# Reshaping a Nanobody Interface on a DUF982 Domain, One Mutant at a Time

The surface covered here is mostly helical. It mixes greasy side chains with a few charged and polar ones, and a short loop adds a polar edge. It belongs to a DUF982 domain-containing protein from Rhizobiaceae, and the sequence shown may be only one domain of it. The binder is a nanobody, a single antibody domain that reaches its target mainly through loops called CDRs. Every structure and every effect on binding described here is computed, not measured in an experiment.

Target sequence: MLSVIWDNALAILLPGMPRAMEIKDPRNAMFVLAEKWPVTYGRAFQRALAFCAKAIEGKCSPSKARLAFLAAAREANVVVVR

Starting nanobody sequence: QVQLVESGGGLVQAGGSLRLSCAASGSILFLLDNGWYRQAPGKQRELVATIDSDGDTDYADSVKGRFTISRDNAKNTVYLQMNSLKPEDTAVYYCRHWLSLSGFSLDYWGQGTQVTVSS

The predicted pose of the binder on its target:
Amino acid sequence: MLSVIWDNALAILLPGMPRAMEIKDPRNAMFVLAEKWPVTYGRAFQRALAFCAKAIEGKCSPSKARLAFLAAAREANVVVVR
Amino acid sequence: QVQLVESGGGLVQAGGSLRLSCAASGSILFLLDNGWYRQAPGKQRELVATIDSDGDTDYADSVKGRFTISRDNAKNTVYLQMNSLKPEDTAVYYCRHWLSLSGFSLDYWGQGTQVTVSS
């Protein structure tokens, strides 16, 4: 699938933000990890970047990238609303 | 947000060496392609050297054999070793990190560091 959209979008609440942000695919996830994430280090952080990049290129399942993103959120104490 | 900070520029006599560093604010470097560009007064910015995420390098003809680009992913830093410097190498040097994927891109530039080579 060209967009590799997740079946169920995630909603996360970044520190200091008043509203949850919808993350619907690996491209959204890459942008948030690269530009908005509260930390710029960590094993789960790097794995999420790698798997989201692979998913964009069709080299891994969107589900794997989604799980990696959730692990990065847990590592960084980013609240997942849904 | 990713920030790039160049360092290592300065004034050096012809024939001398300098090592430029480009530190990224975060452990994202492993995923990016990297390069150094330079811009001399009154000239267009030109590509000097690149290193891709696989470690493959390429160089402008004018610097081949004299300059070496390298990367240390653990330190999130890219280097440009400049040997046998010539007055013609005088320029502001910029580092660039980028990623181009289908429907997604990242592109980061540093603010530049001055290199001046006196005769």

Residues are numbered sequentially along each chain. In the starting model, CDR1 residues Ser27, Ile28, Phe30 and Leu31 meet the target around Ala34, Thr40, Gln46, Leu49 and Ala53. CDR3 residues Leu101 to Tyr108 cover Arg27, Met30, Phe31, Ala34, Glu35, Ala53, Ile56 and Glu57. Each mutant below is compared with the running best, which at first is this starting design.

## Leu99Gly and Tyr108Arg

This mutant carries two CDR3 substitutions, Leu99Gly and Tyr108Arg, and is expected to reduce affinity greatly. The running best stays. Before the change, the binder's Leu99 makes only slight contact with the target's Met30, while Tyr108 rests against Glu35 and hydrogen-bonds to it. Afterwards the model finds no reliable placement for the binder, so there are no new contacts to read, and the two substitutions cannot be told apart.

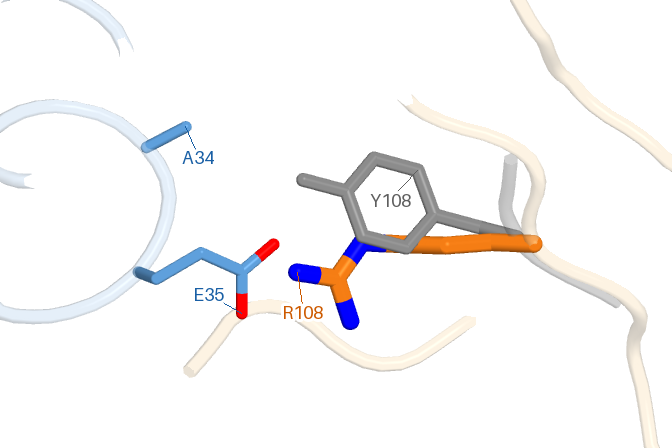
Tyr108Arg laid onto the earlier design's pose, near target residues Ala34 and Glu35; the old side chain is gray, the new one orange and the target blue. Here and below, any dashes link polar atoms that lie close in one sampled model; some don't hold up in repeat predictions, and the text doesn't count them.

## Ser27Gln and Tyr108Arg

Here Ser27Gln in CDR1 joins Tyr108Arg in CDR3, and the pair is computed to be unfavorable. The running best is unchanged. Gln27 keeps the backbone pairing with the target's Thr40 and gains side-chain hydrogen bonds to Gln46 and the backbone of Gly42, but loses Ser27's side-chain bond to the Thr40 backbone. Arg108 forms a salt bridge with Glu35, as opposite charges can. Elsewhere, the binder's Phe104 loses Arg27 and Ile56, and Leu106 loses Ala34. These lost contacts may outweigh the new polar ones.

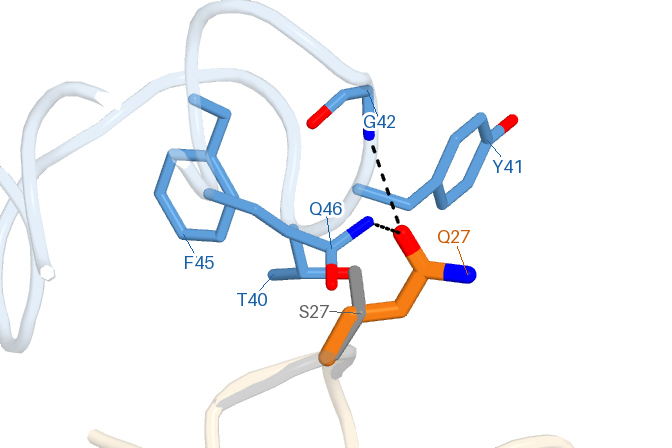
Ser27Gln beside target residues Thr40, Tyr41, Gly42, Phe45 and Gln46.

## Gly103Gln and Phe104Leu

Gly103Gln and Phe104Leu are neighbors in CDR3, and the model rates their mutant much less likely to bind. It is not carried forward. In the running best, the backbone of Gly103 hydrogen-bonds to the target's Arg27, and Phe104 lies against Arg27, Met30, Phe31 and Ile56. The mutant has no dependable modelled pose. Leucine is greasy but lacks an aromatic ring, which may matter beside Phe31, though this pair alone cannot assign the blame.

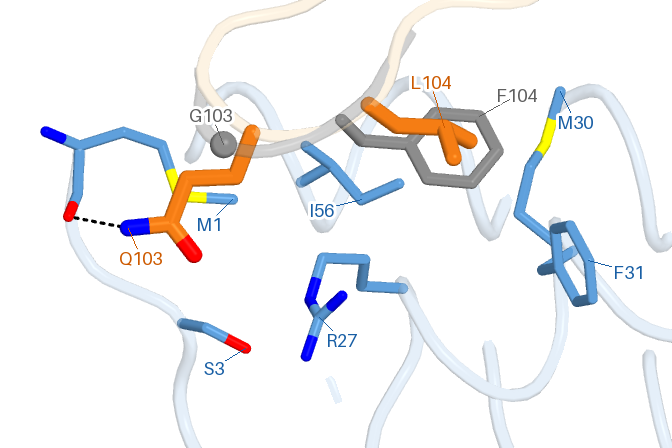
Phe104Leu and Gly103Gln near target residues Met1, Ser3, Arg27, Met30, Phe31 and Ile56.

## Ser53Lys and Gly103Arg

With Ser53Lys in CDR2 and Gly103Arg in CDR3, the predicted effect is positive, and this mutant becomes the running best. Position 53 has no lasting contact with the target before or after. At 103, the backbone hydrogen bond to the target's Arg27 survives, and the new side chain also lies against Arg27, although both are positively charged. The added contact may help by covering more surface, but the two substitutions were not separated.

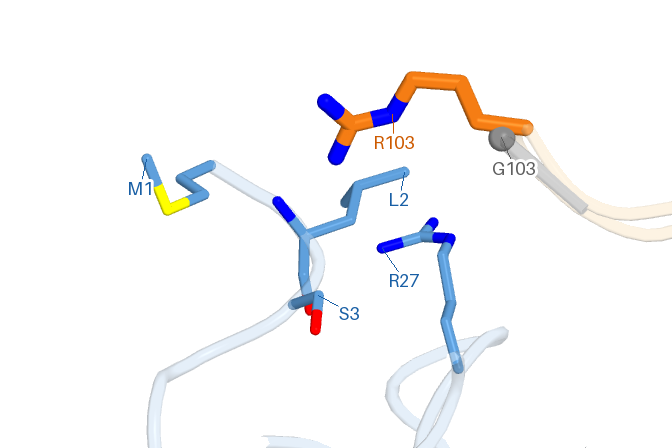
Gly103Arg near target residues Met1, Leu2, Ser3 and Arg27.

## Tyr108Phe

Tyr108Phe, in CDR3, removes a single hydroxyl group and is expected to reduce affinity. The running best keeps its tyrosine. Phe108 still rests against the target's Glu35, but the hydrogen bond to that residue is gone. The likely reason is that phenylalanine offers a charged glutamate no polar partner.

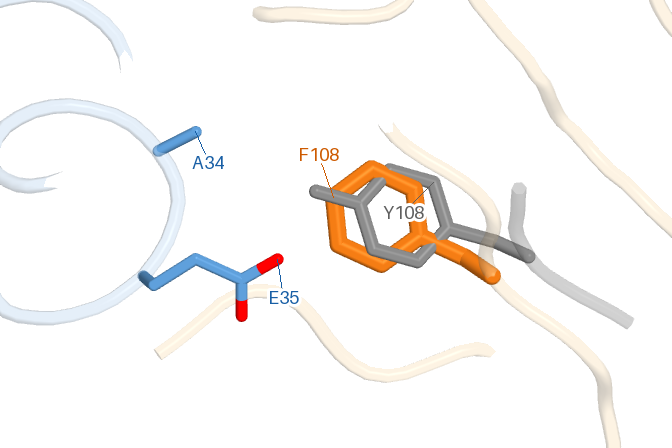
Tyr108Phe beside target residues Ala34 and Glu35.

## Gly26Ser

Gly26Ser falls at the start of CDR1 and is computed to be favorable, so the running best now includes it. Gly26 hardly meets the target's Thr40, whereas Ser26 sits against it. Serine is small and polar, like threonine, which probably lets it add contact here without crowding.

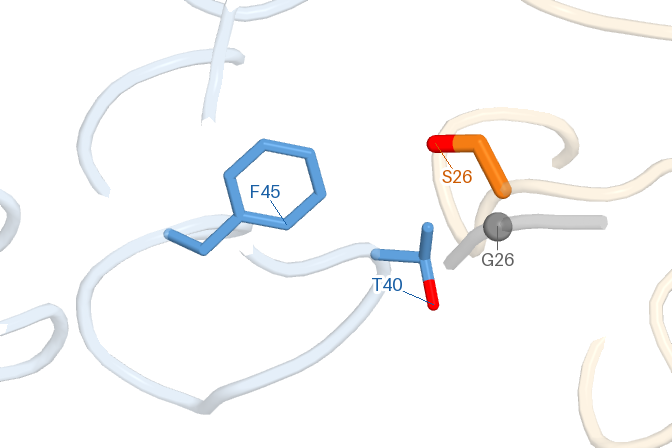
Gly26Ser beside target residues Thr40 and Phe45.

## Leu29Phe

Leu29Phe, also in CDR1, makes the binder more likely to bind, by the model, and it too is carried forward. Yet neither Leu29 nor Phe29 has a lasting contact with the target, and the backbone hydrogen bond from the binder's Ser27 to Gln46 disappears. The contacts do not explain the gain. An indirect effect on the shape of the loop is possible, but the model does not show one plainly.

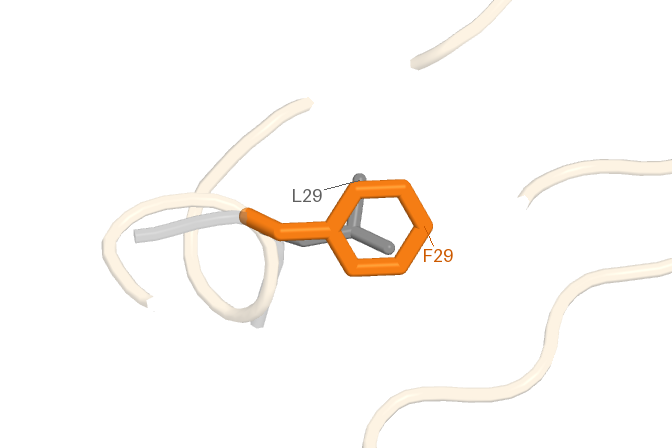
Leu29Phe, with no target residue close enough to be drawn.

## Ser27Tyr and Arg103Tyr

Ser27Tyr in CDR1 and Arg103Tyr in CDR3 place two aromatic rings at the interface, and the predicted effect is negative. The running best stands. Tyr27 keeps the backbone pairing with the target's Thr40 and the contacts with Tyr41 and Gln46, but loses the side-chain hydrogen bond to the Thr40 backbone. Tyr103 still touches Arg27, without the backbone hydrogen bond. The binder's Gln1 also loses its backbone pairing with Glu35. Fewer hydrogen bonds may account for the drop, with the share of each substitution unknown.

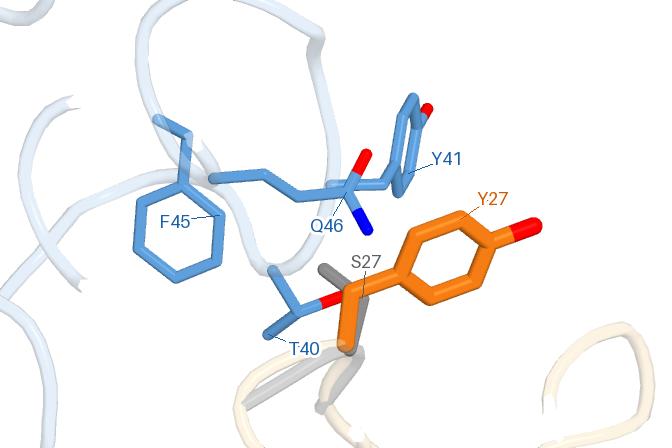
Ser27Tyr beside target residues Thr40, Tyr41, Phe45 and Gln46.

## Leu32Phe

Leu32Phe lies near the end of CDR1, and its mutant is computed to be strongly unfavorable, so it is set aside. Position 32 has no lasting contact with the target in either version. The losses appear elsewhere: the binder's Gln1 gives up its backbone pairing with Glu35, and Arg103 no longer lies against Arg27. The bulkier ring may disturb the binder's own packing, an indirect effect that these contacts cannot confirm.

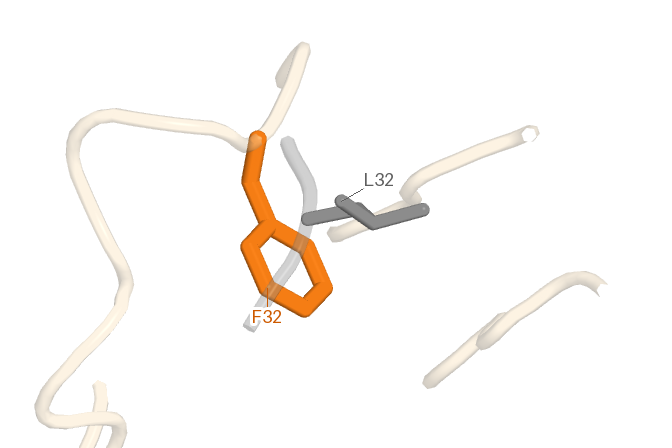
Leu32Phe, with no target residue close enough to be drawn.

## Arg103Gln

Arg103Gln, in CDR3, swaps a charged side chain for a neutral polar one, and the model expects almost no change in affinity. The running best keeps Arg103. Gln103 retains both the backbone hydrogen bond to the target's Arg27 and the contact with its side chain. Relieving the repulsion between like charges brings no clear predicted gain, which suggests that a positive charge at 103 is neither needed nor very costly.

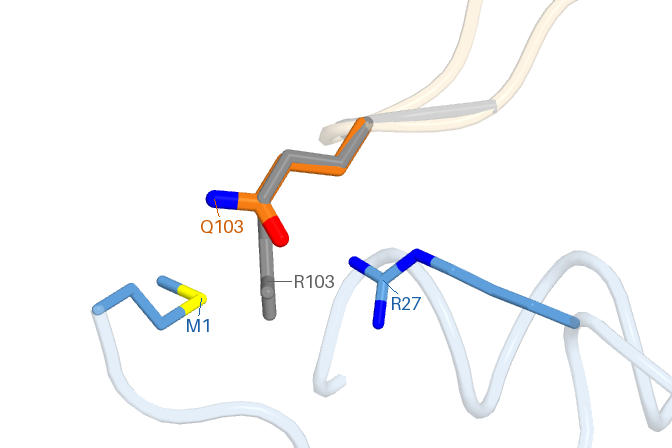
Arg103Gln near target residues Met1 and Arg27.

## Phe104Gly

Phe104Gly strips a CDR3 position of its side chain, and affinity is expected to fall sharply. The running best retains Phe104, which lies against the target's Arg27, Met30 and Phe31. With glycine there, the model has no trustworthy pose. Losing a large aromatic surface from a greasy patch is the probable cause.

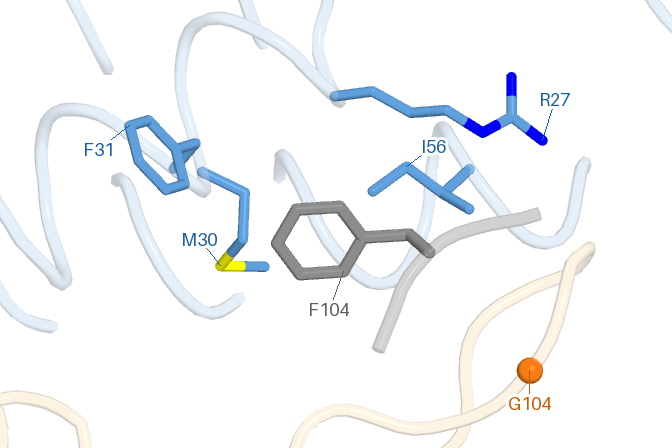
Phe104Gly laid onto the earlier design's pose, near target residues Arg27, Met30, Phe31 and Ile56.

## Ser27His and Phe30Tyr

Ser27His and Phe30Tyr both alter CDR1, and together they make a mutant far less likely to bind, by the model. Neither is kept. His27 touches the target's Thr40 and Tyr41 but loses both of Ser27's hydrogen bonds to Thr40 and its contact with Gln46. Tyr30 gains a side-chain hydrogen bond to the backbone of Gln46, yet gives up Leu49 and Ala50. One polar gain seems not to repay the lost bonds and greasy contact, though the two effects are not separated.

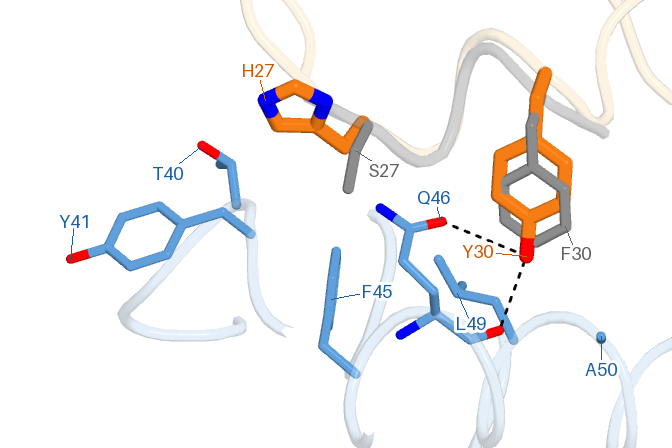
Ser27His and Phe30Tyr near target residues Thr40, Tyr41, Phe45, Gln46, Leu49 and Ala50.

## Ser102Lys

Ser102Lys sits in CDR3, and its predicted effect is close to neutral, so the running best remains as it is. The backbone hydrogen bonds from position 102 to the target's Arg27 and Glu57 persist. Lys102 loses the serine side chain's hydrogen bond to Arg27 but gains contact with Glu57, while the binder's Ser27 loses contact with Tyr41. Gains and losses may roughly cancel.

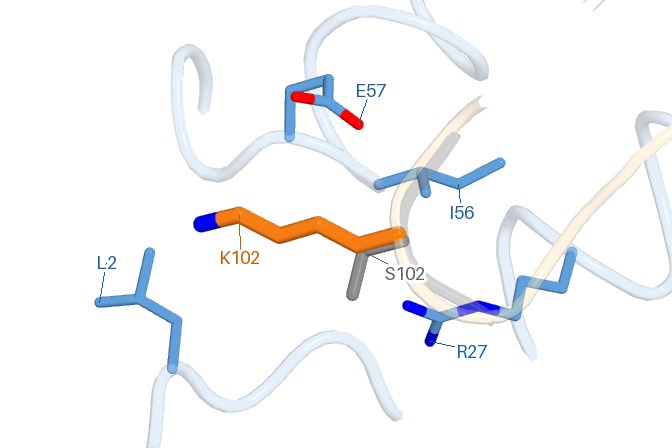
Ser102Lys near target residues Leu2, Arg27, Ile56 and Glu57.

## Phe30Arg and Leu101Phe

Phe30Arg in CDR1 comes with Leu101Phe in CDR3, and the pair is expected to reduce affinity severely. The running best is untouched. There, Phe30 rests against the target's Gln46, Leu49 and Ala50, and Leu101 against Ala53, Ile56 and Glu57. The mutant yields no pose worth trusting. A charged side chain suits the greasy Leu49 and Ala50 poorly, which may contribute, but the role of Leu101Phe stays open.

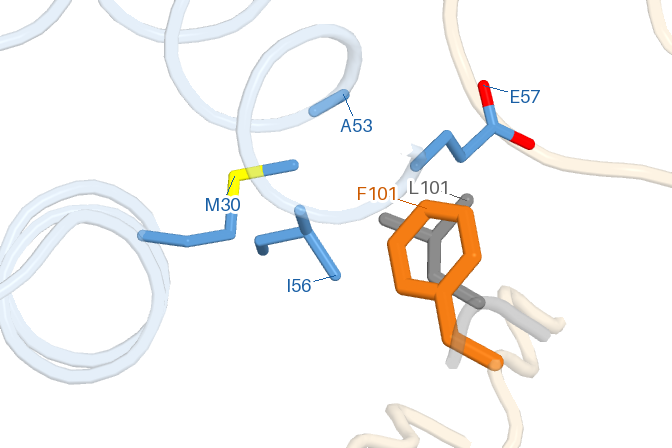
Leu101Phe near target residues Met30, Ala53, Ile56 and Glu57.

## Tyr108Glu

Tyr108Glu puts a negative charge in CDR3, and it is computed to be highly unfavorable. The running best still holds Tyr108, with its contact and hydrogen bond to the target's Glu35. No believable pose emerges for the mutant. Repulsion between two negatively charged side chains is the simplest explanation.

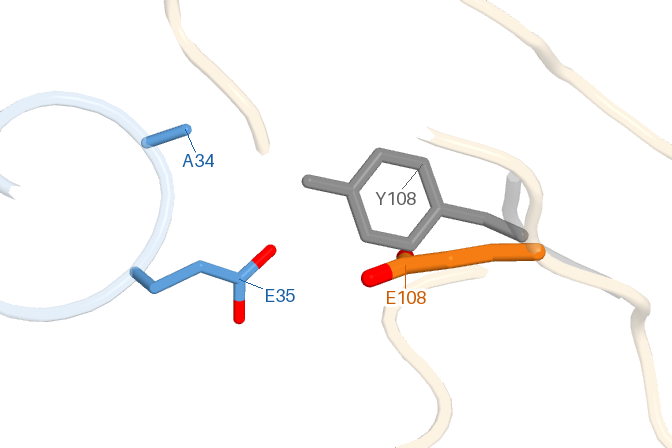
Tyr108Glu laid onto the earlier design's pose, near target residues Ala34 and Glu35.

## Leu31Asn

Leu31Asn makes a greasy CDR1 position polar, and the predicted effect is strongly negative, leaving the running best in place. Asn31 still touches the target's Leu49 and even gains a hydrogen bond to Gln46, and the binder's Ser27 gains a backbone bond to the same residue. Against that, Gln1 loses its pairing with Glu35, Ser27 its contact with Gln46, and Phe30 its contact with Leu49. A polar side chain probably fits poorly beside Leu49.

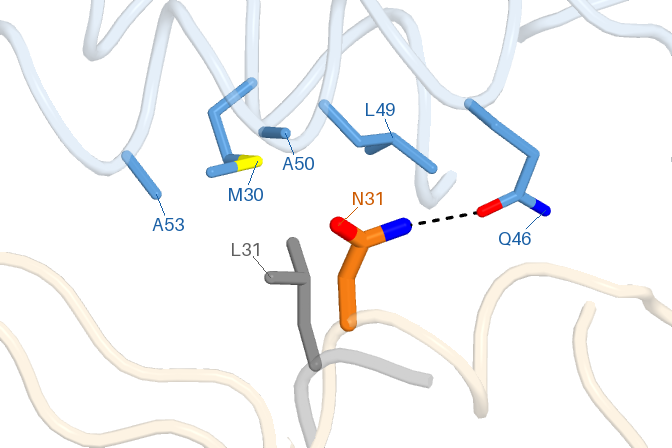
Leu31Asn near target residues Met30, Gln46, Leu49, Ala50 and Ala53.

## The final design

The overall best is the mutant reached at Leu29Phe. It carries Gly26Ser, Leu29Phe, Ser53Lys and Gly103Arg, and is predicted to bind far better than the starting design.

Final nanobody sequence: QVQLVESGGGLVQAGGSLRLSCAASSSIFFLLDNGWYRQAPGKQRELVATIDKDGDTDYADSVKGRFTISRDNAKNTVYLQMNSLKPEDTAVYYCRHWLSLSRFSLDYWGQGTQVTVSS

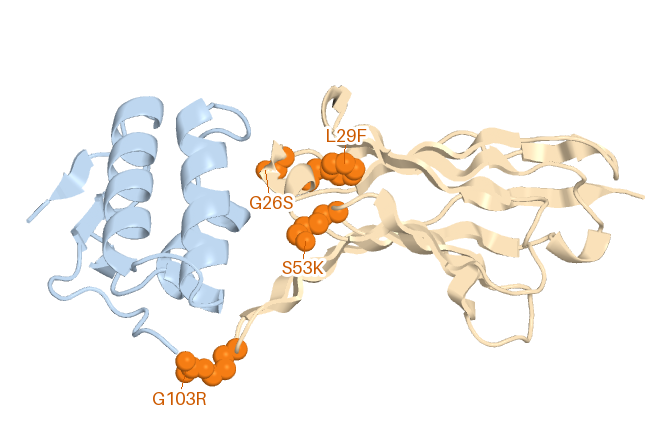
The whole final complex, with the target pale blue, the binder pale orange and the side chains that differ from the start shown as orange spheres.

## What this target wants from a binder

The predictions favor a greasy core with well-placed polar contacts around it. Phe104 is central: it meets Met30 and Phe31, and removing its side chain is computed to be very costly. Leu31 should stay greasy beside Leu49. Phe30 likely should too, although its variants were only tried alongside other changes.

Position 108 favors tyrosine, which offers Glu35 both contact and a hydrogen bond. Phenylalanine loses the bond, glutamate brings a like charge, and arginine appeared only in unfavorable pairs. At 27, small serine keeps its hydrogen bonds to Thr40; larger replacements fared worse, but always in company. Serine at 26 adds a modest contact with Thr40.

Near Arg27, position 103 accepts arginine or glutamine about equally, and position 102 tolerates serine or lysine. Positions 29 and 32 are a caution: neither touches the target lastingly, yet phenylalanine is predicted to help at one and hurt badly at the other. What to avoid, then, is polarity in the greasy core, negative charge facing Glu35, and the assumption that a new hydrogen bond always pays for the contacts lost with it.